Biochemist: How does an antibody grip a surface that mixes charged and greasy side chains? Burying the greasy ones pays, but burying a charge without a partner costs.

Structural biologist: That is the problem posed by this helix-turn-helix domain-containing protein from Serratia. Every structure and outcome here is computed, and none comes from an assay.

Biochemist: The target is: MNTFRCCINQLAKERGITIKQIAQRIGVSRSTAVRMMNSDALSQSGRQMFAIAVGVTLKDINEICRMIDEMEGDFKKGDNHGH

The starting Fv is: VH: QVQLQQSGAELVKPGASVKLSCKASGYTYTYNYFYWVKQRPGQGLEWIGEIFFLSETTNFNEKFKSKATLTVDKSSSTAYMQLSSLTSEDSAVYYCTRRLQDGYWGQGTLVTVSA VL: DIQMTQSPASLSVSVGETVTITCRASENIDDDLAWYQQKQGKSPQLLVYAADNLADGVPSRFSGSGSGTQYSLKINSLQSEDFGSYYCQHYGLTTSTFGGGTKLEIK

A model of the two together, with the target as the first chain:
């Protein structure tokens, strides 16, 4: 699962920001913004553009991503036990 | 289900300070913003400012930058707003809200500044 | 700072009528615009976000529209429970501004 996409989606939802608005702030098409969010190889400068677009710092993004990974890790661990 | 519980009404004298609290209960993510809003009797809404729970970074309406101080206690999922140098203009209901899109608002705290 | 001019300040209408409330921003706000309903003695409730996105649980008779500096909230076939105050809000990345409000009263 792409944790960066999950992070940006959660922040955008909480702040009432649409993907269209994110794309406008970054200066790309909506389809390009979605492709960037889904990329495993998005650069630090690319991640910074999204951080600015949703009103946080890159440090905040990285910390939120770590928290999401921890939650998903706990879910996968519990799911494995249930199988 | 998330709930925001605000502290009780305050009756204070001019020149004093007051500290209001807003406790989140239920499932709460540490990356939430806590927004504060002022409403004087019979008047509209004014945005005071916000605090990002995770980083404790704040943004303010310039009008309130010297009036309000925003803090959080991560261990109790509680946001605080301190209002200083109170005047009659500060008599209002103060709301906290956790997220714009989810529409969760606290019940409001009435502050009355009485001469 | 961005200023939000909301009109009308008050409106007296009958159940079943269609109502339009407007907000004008002092500059382009890129659809970062919400609408709230506030009943007397209650906390505000979100109706619309991102200019035209209806919040969960809000009846379809409510709709938002607009772009740039001009935005509207429309209430079709007004119901008795729709009376109260309405506010627009610009919510930027580091600041936010509410409109002056519209008091919707029963005629």
């Amino acid at each position: 699962m792409n944790t960066f996409r999950c992070c940006i989606n959660q922040l955008a939802k909480e702040r009432g920001i649409t993907i269209k608005q994110i794309a406008q702030r970054i200066g790309v098409s909506r389809s390009t913004a979605v492709r960037m969010m889904n990329s495993d190889a998005l650069s630090q400068s690319g991640r910074q553009m999204f951080a600015i677009a949703v009103g946080v710092t890159l440090k905040d993004i990285n910390e939120i991503c770590r928290m999401i990974d921890e939650m998903e890790g706990d879910f996968k661990k519990g799911d494995n036990h249930g199988h | 289900q998330v709930q925001l519980q605000q502290s009780g009404a305050e009756l204070v004298k001019p020149g004093a300070s007051v500290k209001l609290s807003c406790k989140a209960s239920g499932y709460t993510y540490t990356y939430n913003y806590f927004y504060w809003v002022k409403q004087r009797p019979g008047q509209g809404l004014e945005w005071i400012g916000e605090i990002f729970f995770l980083s404790e970074t704040t943004n303010f309406n310039e009008k309130f930058k010297s009036k309000a101080t925003l803090t959080v206690d991560k261990s109790s999922s509680t946001a605080y707003m301190q209002l200083s140098s109170l005047t009659s203009e500060d008599s209002a209901v103060y709301y906290c809200t956790r997220r714009l899109q989810d529409g969760y608002w606290g019940q409001g705290t009435l502050v009355t500044v009485s001469a | 700072d961005i200023q939000m001019t909301q009109s009308p300040a008050s409106l007296s209408v009958s159940v079943g009528e269609t109502v339009t409330i407007t907000c004008r921003a002092s500059e382009n706000i890129d659809d970062d615009l919400a609408w709230y309903q506030q009943k007397q003695g209650k906390s505000p409730q979100l109706l619309v976000y991102a200019a035209d996105n209806l919040a969960d649980g809000v009846p379809s008779r409510f709709s938002g529209s607009g772009s740039g500096t001009q935005y509207s909230l429309k209430i079709n076939s007004l119901q008795s429970e729709d009376f109260g105050s309405y506010y627009c809000q610009h919510y930027g990345l580091t600041t936010s501004t509410f409109g002056g409000g519209t008091k919707l009263e029963i005629k």

Structural biologist: We number sequentially along each chain, with H: for heavy, L: for light and no prefix for the target. Each round is compared with the working design, the best so far. The starting Fv has no reliable pose, so its contacts are unknown.

Biochemist: Is predicted binding better after L:L93D in CDR-L3, or not?

Structural biologist: Not. It's worse. A carboxylate replaces a greasy side chain, but without a trustworthy pose I can't say why that hurts.

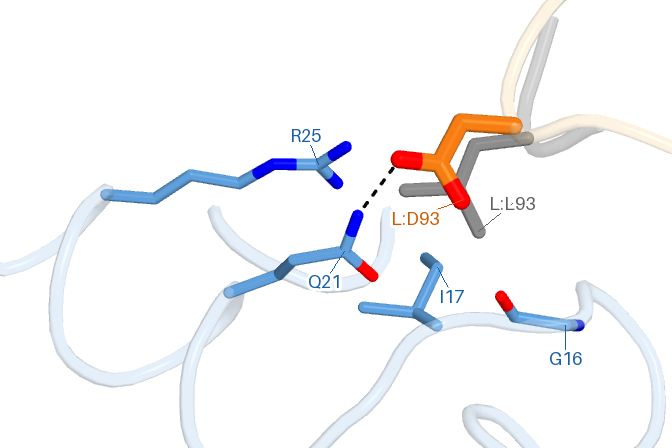
L:L93D near Gln21 and Arg25, old binder overlaid on the new pose, with the old side chain gray, the new orange and target residues blue. These views use one predicted model apiece and draw its polar contacts as dashes; a bond that most other predictions lack is treated as absent in the text.

Biochemist: Does L:A50V in CDR-L2 push affinity up or down?

Structural biologist: Down, in the prediction. Valine adds branched bulk, and the pose stays uncertain.

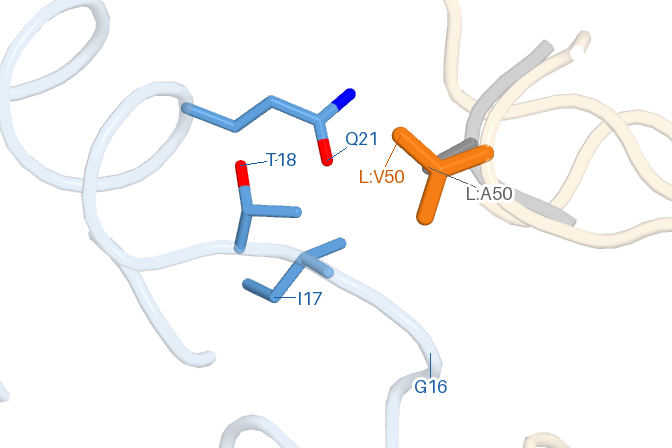
L:A50V with Gly16, Ile17, Thr18 and Gln21.

Biochemist: Would H:R99G in CDR-H3 strengthen the grip?

Structural biologist: No, the modelled grip weakens. Glycine removes the side chain and may loosen the loop, though there is no firm pose to check.

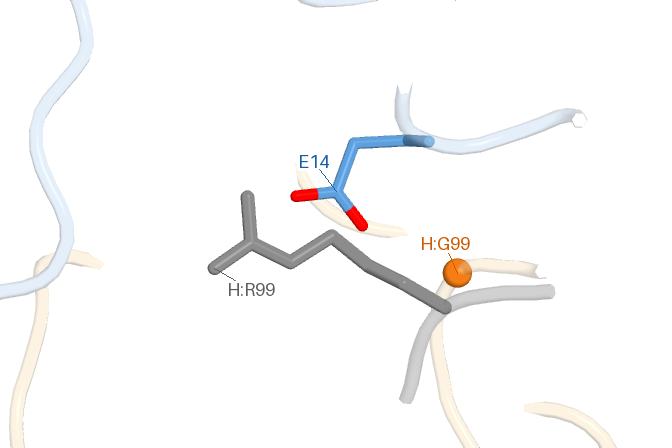
H:R99G near Glu14, old binder overlaid on the new pose.

Biochemist: Predict the consequence of H:L54R in CDR-H2 for target engagement.

Structural biologist: Probably weaker engagement. A charge replaces a hydrophobic group, and the placement remains unresolved.

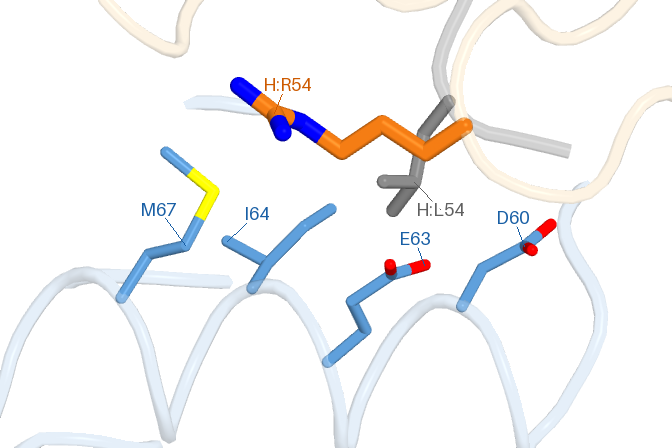
H:L54R with Asp60, Glu63, Ile64 and Met67.

Biochemist: Suppose we introduce L:Y91D in CDR-L3. What happens to binding?

Structural biologist: Predicted binding decreases. Losing the ring may cost packing, but no dependable pose shows it.

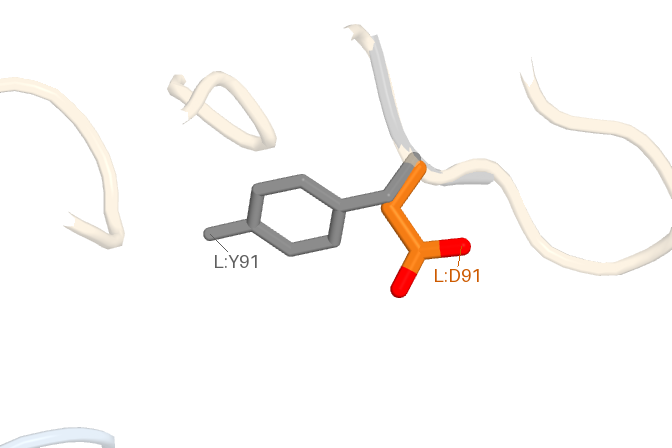
L:Y91D, old binder overlaid on the new pose, with no target residue close enough to draw.

Biochemist: Is binding better with L:Y91L plus H:N32E in CDR-H1?

Structural biologist: No, it's predicted to be worse, still without a settled pose, and I can't separate the two mutations. The starting Fv remains the working design.

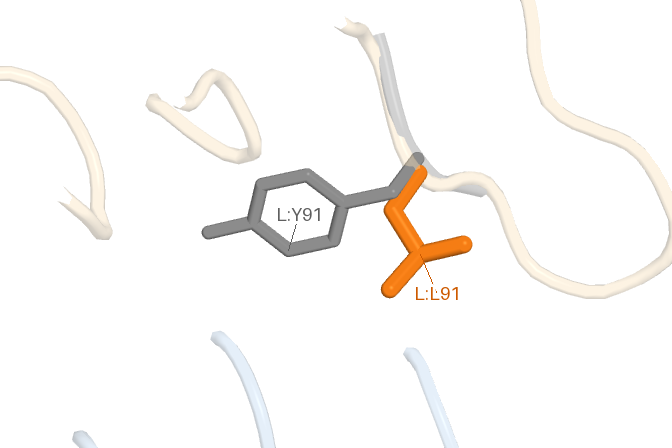
L:Y91L, old binder overlaid on the new pose, with no target residue within range.

Biochemist: I'd welcome your opinion on H:N32Y alone. Affinity up or down?

Structural biologist: Up, by a large predicted margin. A credible pose appears, with H:Tyr32 lying against Glu14. The ring probably offers a broad packing surface that asparagine lacks. This becomes the working design.

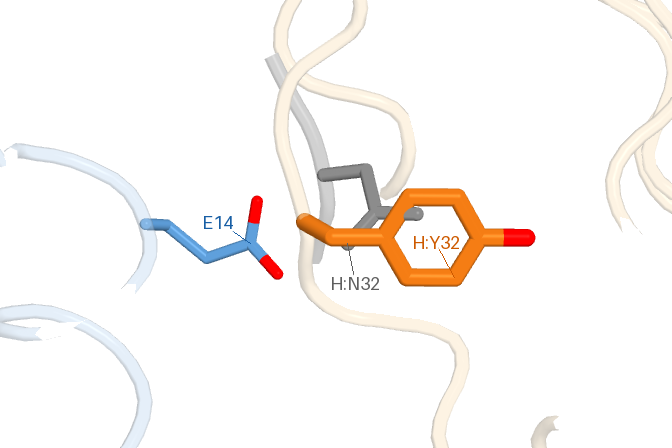
H:N32Y with Glu14.

Biochemist: Next door, H:Tyr33 packs against Arg15 and makes hydrogen bonds to Glu14 through its own backbone and to the backbone of Gly55. Would H:Y33W strengthen the grip?

Structural biologist: Yes, it strengthens modelled binding, and we keep it. Those hydrogen bonds go, as do some CDR-H3 contacts with Lys13 and Glu14, but tryptophan spans Leu11, Glu14, Arg15 and Val56, and L:Leu93 meets Arg25. Covering the hydrophobic Leu11 and Val56 likely outweighs the losses.

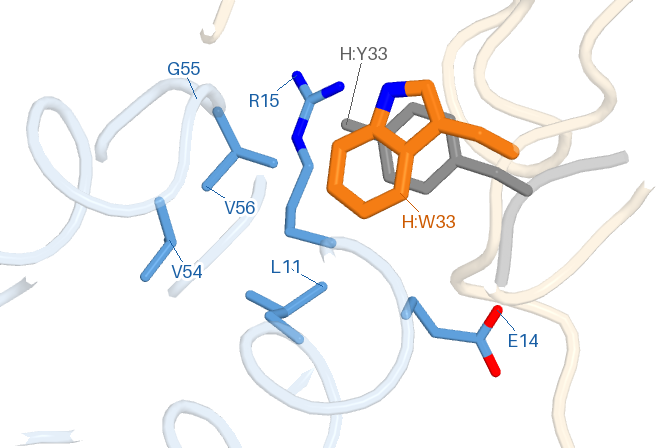
H:Y33W with Leu11, Glu14, Arg15, Gly55 and Val56.

Biochemist: H:Glu50 in CDR-H2 forms a salt bridge with Arg15, and H:Arg98 in CDR-H3 forms one with Glu14. Predict the consequence of H:E50W with H:R98K.

Structural biologist: Probably no change in engagement, so neither is kept. Tryptophan only grazes Arg15, lysine finds no lasting partner, and H:Phe52 leaves Leu11. New contacts, including L:Leu93 on Arg15, may compensate, or the bridges may barely repay the cost of shedding water.

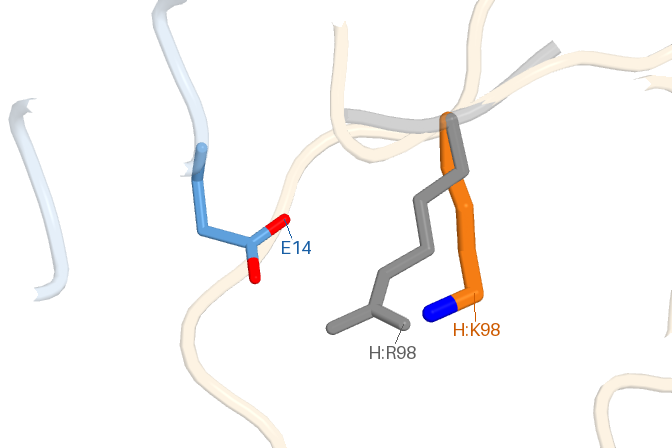
H:R98K with Glu14.

Biochemist: Suppose we introduce H:R98Y, at that same bridging arginine, with H:L100Q, where leucine just brushes Lys13 through Gly16.

Structural biologist: Predicted binding stays put, and so does the working design. Tyrosine makes no stable contact, while H:Gln100 bonds backbone to backbone with Glu14 and packs against Arg15 and Gly16. A gain and a loss may cancel.

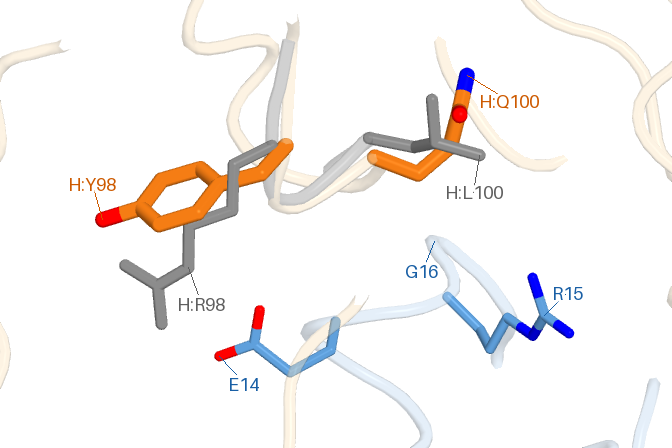
H:L100Q and H:R98Y with Glu14, Arg15 and Gly16.

Biochemist: In CDR-H1, H:Tyr29 grazes Gln10, and H:Trp33 covers Leu11, Glu14, Arg15 and Val56. Is binding better after H:Y29F with H:W33Y?

Structural biologist: No, it's predicted to be far worse. Phenylalanine reaches Ile68 and Met71. Tyrosine hydrogen-bonds to Arg15 and the Gly55 backbone but gives up Leu11 and Val56, while H:Tyr31 loses Met67 and L:Leu93 loses Val54. The earlier comparison at H:33 suggests that the reversal contributes, though H:Y29F may too.

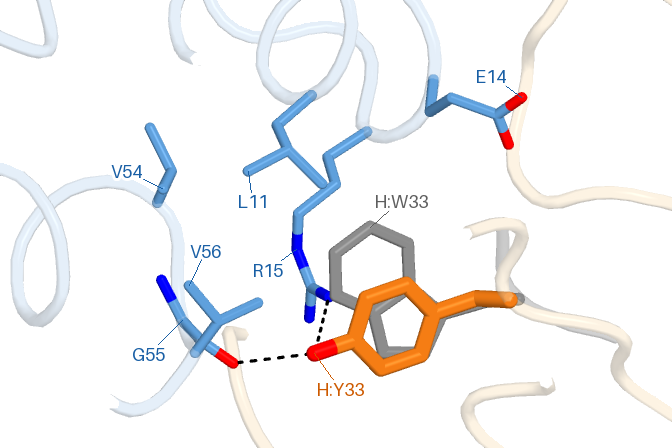
H:W33Y with Leu11, Glu14, Arg15, Gly55 and Val56.

Biochemist: H:Gln101 in CDR-H3 rests against Lys13. Does H:Q101K push affinity up or down?

Structural biologist: Neither direction, the prediction suggests, so it isn't carried forward. The lysine holds no steady contact, perhaps avoiding the like charge, and H:Leu54 slips off Met67. The glutamine's contact seems dispensable.

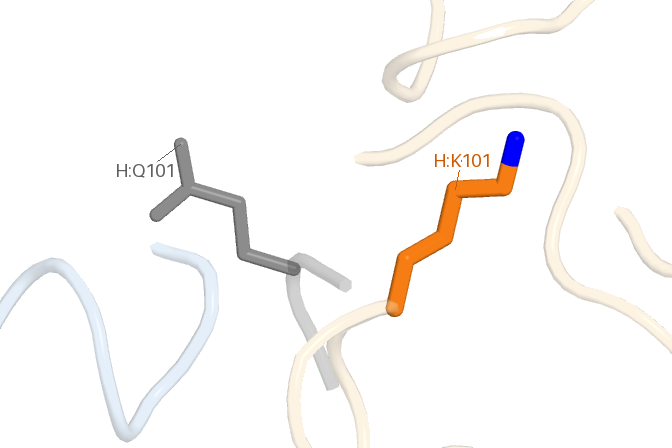
H:Q101K, old binder overlaid on the new pose, with no target residue near enough to show.

Biochemist: H:Phe52 in CDR-H2 sits against Leu11, Val56 and Asp60. Would H:F52Y strengthen the grip?

Structural biologist: No, it greatly weakens the predicted grip. Tyrosine keeps Val56 and Asp60 but loses Leu11, and H:Leu54 leaves Met67. Each loss is tolerated in another round, so the contacts don't fully explain this. I suspect the hydroxyl is costly to bury in a greasy spot.

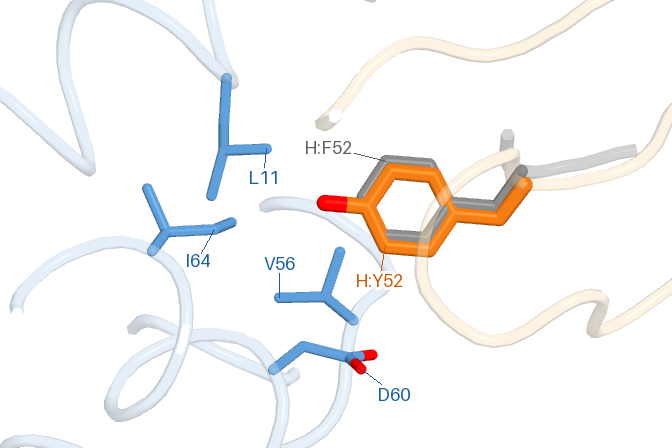
H:F52Y with Leu11, Val56, Asp60 and Ile64.

Biochemist: In the same loop, H:Ser55 hardly reaches Asp60. Predict the consequence of H:S55N.

Structural biologist: Probably no change in engagement, and serine stays. Asparagine hydrogen-bonds to Asp60, but H:Phe52 loses Leu11 and H:Arg99 nears the like-charged Lys13. The new bond may merely replace one to water.

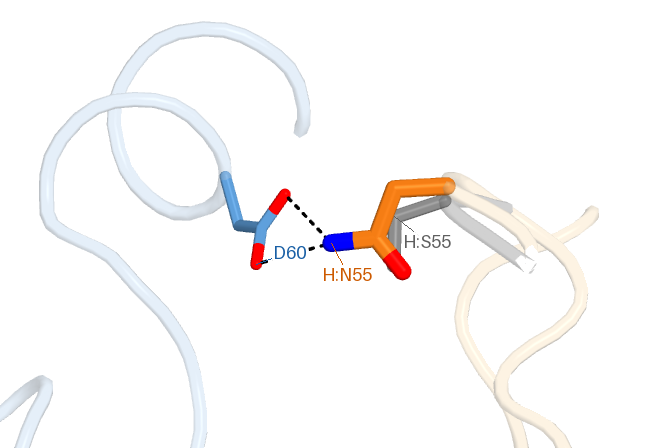
H:S55N with Asp60.

Biochemist: H:Tyr32 lies against Glu14. What happens to binding with H:Y32R?

Structural biologist: Predicted binding decreases sharply. Arginine still packs there and even adds a salt bridge, yet both H:Tyr31 and H:Leu54 come off Met67. I infer that the ring helps seat the neighboring loops in a way charge pairing cannot.

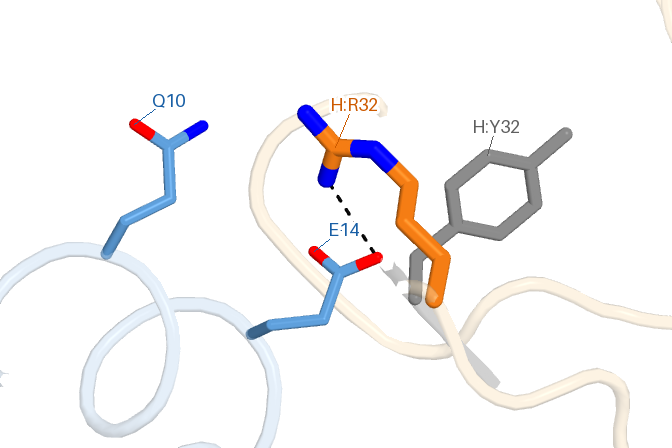
H:Y32R with Gln10 and Glu14.

Biochemist: H:Arg99 packs against Glu14, and H:Leu100 skims Lys13 through Gly16. Is binding better after H:R99N with H:L100R, or not?

Structural biologist: Better, yes, by prediction, and both join the working design. H:Asn99 packs against Lys13 and Glu14. H:Arg100 bonds backbone to backbone with Glu14, hydrogen-bonds to the Arg15 backbone and packs against Arg15 despite their like charges. H:Asp102 gains a salt bridge to Lys13, and the L:Asp30 backbone bonds to Gln21. Shifting the positive charge along the loop may free Lys13 to pair, but neither mutation can be credited alone.

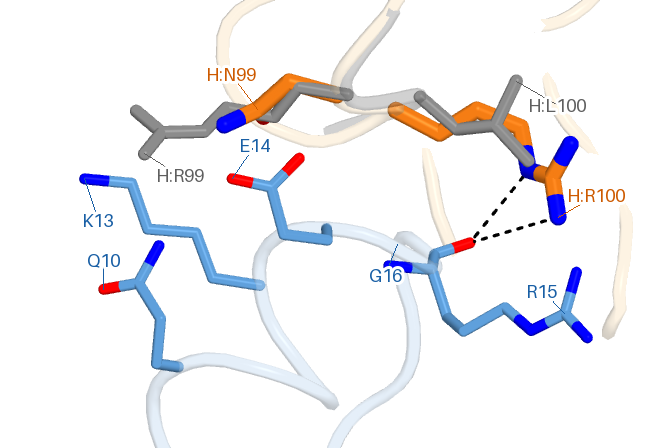
H:R99N and H:L100R with Lys13, Glu14, Arg15 and Gly16.

Biochemist: The backbone of L:Asp31 in CDR-L1 bonds to Gln21, and L:Gly92 in CDR-L3 just grazes Arg15. Does L:D31E with L:G92V push affinity up or down?

Structural biologist: Down, as modelled. Glutamate trades Gln21 for a salt bridge with Lys20, and valine finds no steady contact. H:Tyr35 and H:Asn99 shift from Glu14 toward Arg15 and Gly16, and H:Arg100 loses its backbone bond to Glu14. Either mutation might be nudging the interface out of register.

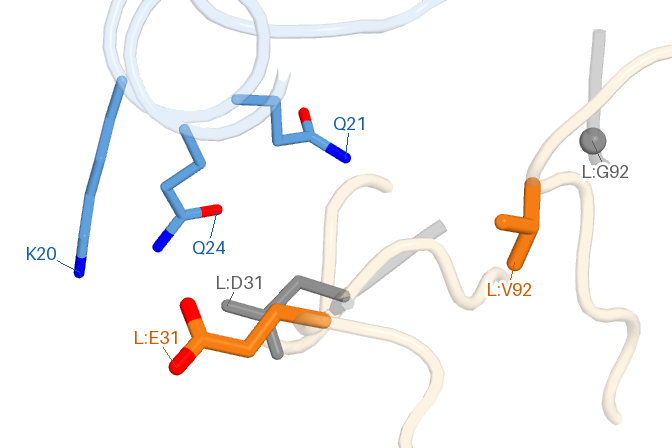
L:D31E and L:G92V with Lys20, Gln21 and Gln24.

Biochemist: Which design comes out best overall?

Structural biologist: The one carrying H:N32Y, H:Y33W, H:R99N and H:L100R. It has a confidently modelled interface and is predicted to bind far better than the start.

Its sequence is: VH: QVQLQQSGAELVKPGASVKLSCKASGYTYTYYWFYWVKQRPGQGLEWIGEIFFLSETTNFNEKFKSKATLTVDKSSSTAYMQLSSLTSEDSAVYYCTRNRQDGYWGQGTLVTVSA VL: DIQMTQSPASLSVSVGETVTITCRASENIDDDLAWYQQKQGKSPQLLVYAADNLADGVPSRFSGSGSGTQYSLKINSLQSEDFGSYYCQHYGLTTSTFGGGTKLEIK

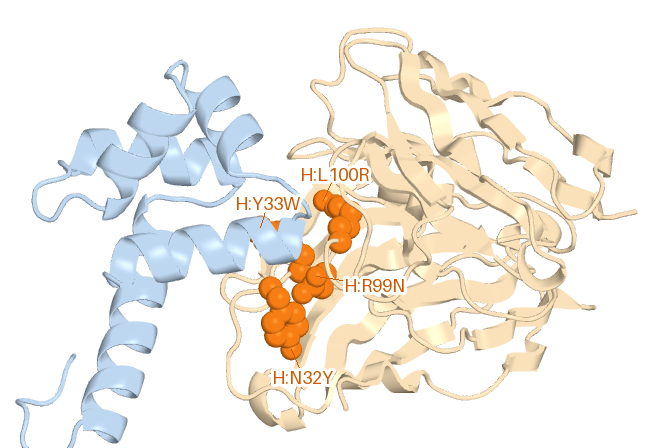
The final complex, target pale blue and binder pale orange, with mutated side chains as orange spheres.

Biochemist: So what does this target want from a binder?

Structural biologist: The predictions favor an aromatic core: tyrosine at H:32 against Glu14, tryptophan at H:33 across Leu11, Glu14, Arg15 and Val56, and phenylalanine at H:52 on Leu11 and Val56. Beside these, H:Tyr31 and H:Leu54 cover Ile64 and Met67.

Around that core, they favor polar contacts. H:Asn99 and H:Arg100, as a pair, fit the stretch from Lys13 to Arg15. H:Asp102 pairs with Lys13, while the bridges from H:Glu50 and H:Arg98 look more negotiable. On the light chain, the CDR-L1 aspartates meet Gln21, Gln24 and Arg25, L:Tyr91 rests on Gly16, and L:Leu93 lies against Arg25 and Val54.

They argue against a hydroxyl at H:52, a smaller ring at H:33, and the charges tried at H:32, H:54, L:91 and L:93, though the last three were judged without a reliable pose. Above all, they disfavor giving up well-fitted packing to gain a salt bridge or hydrogen bond.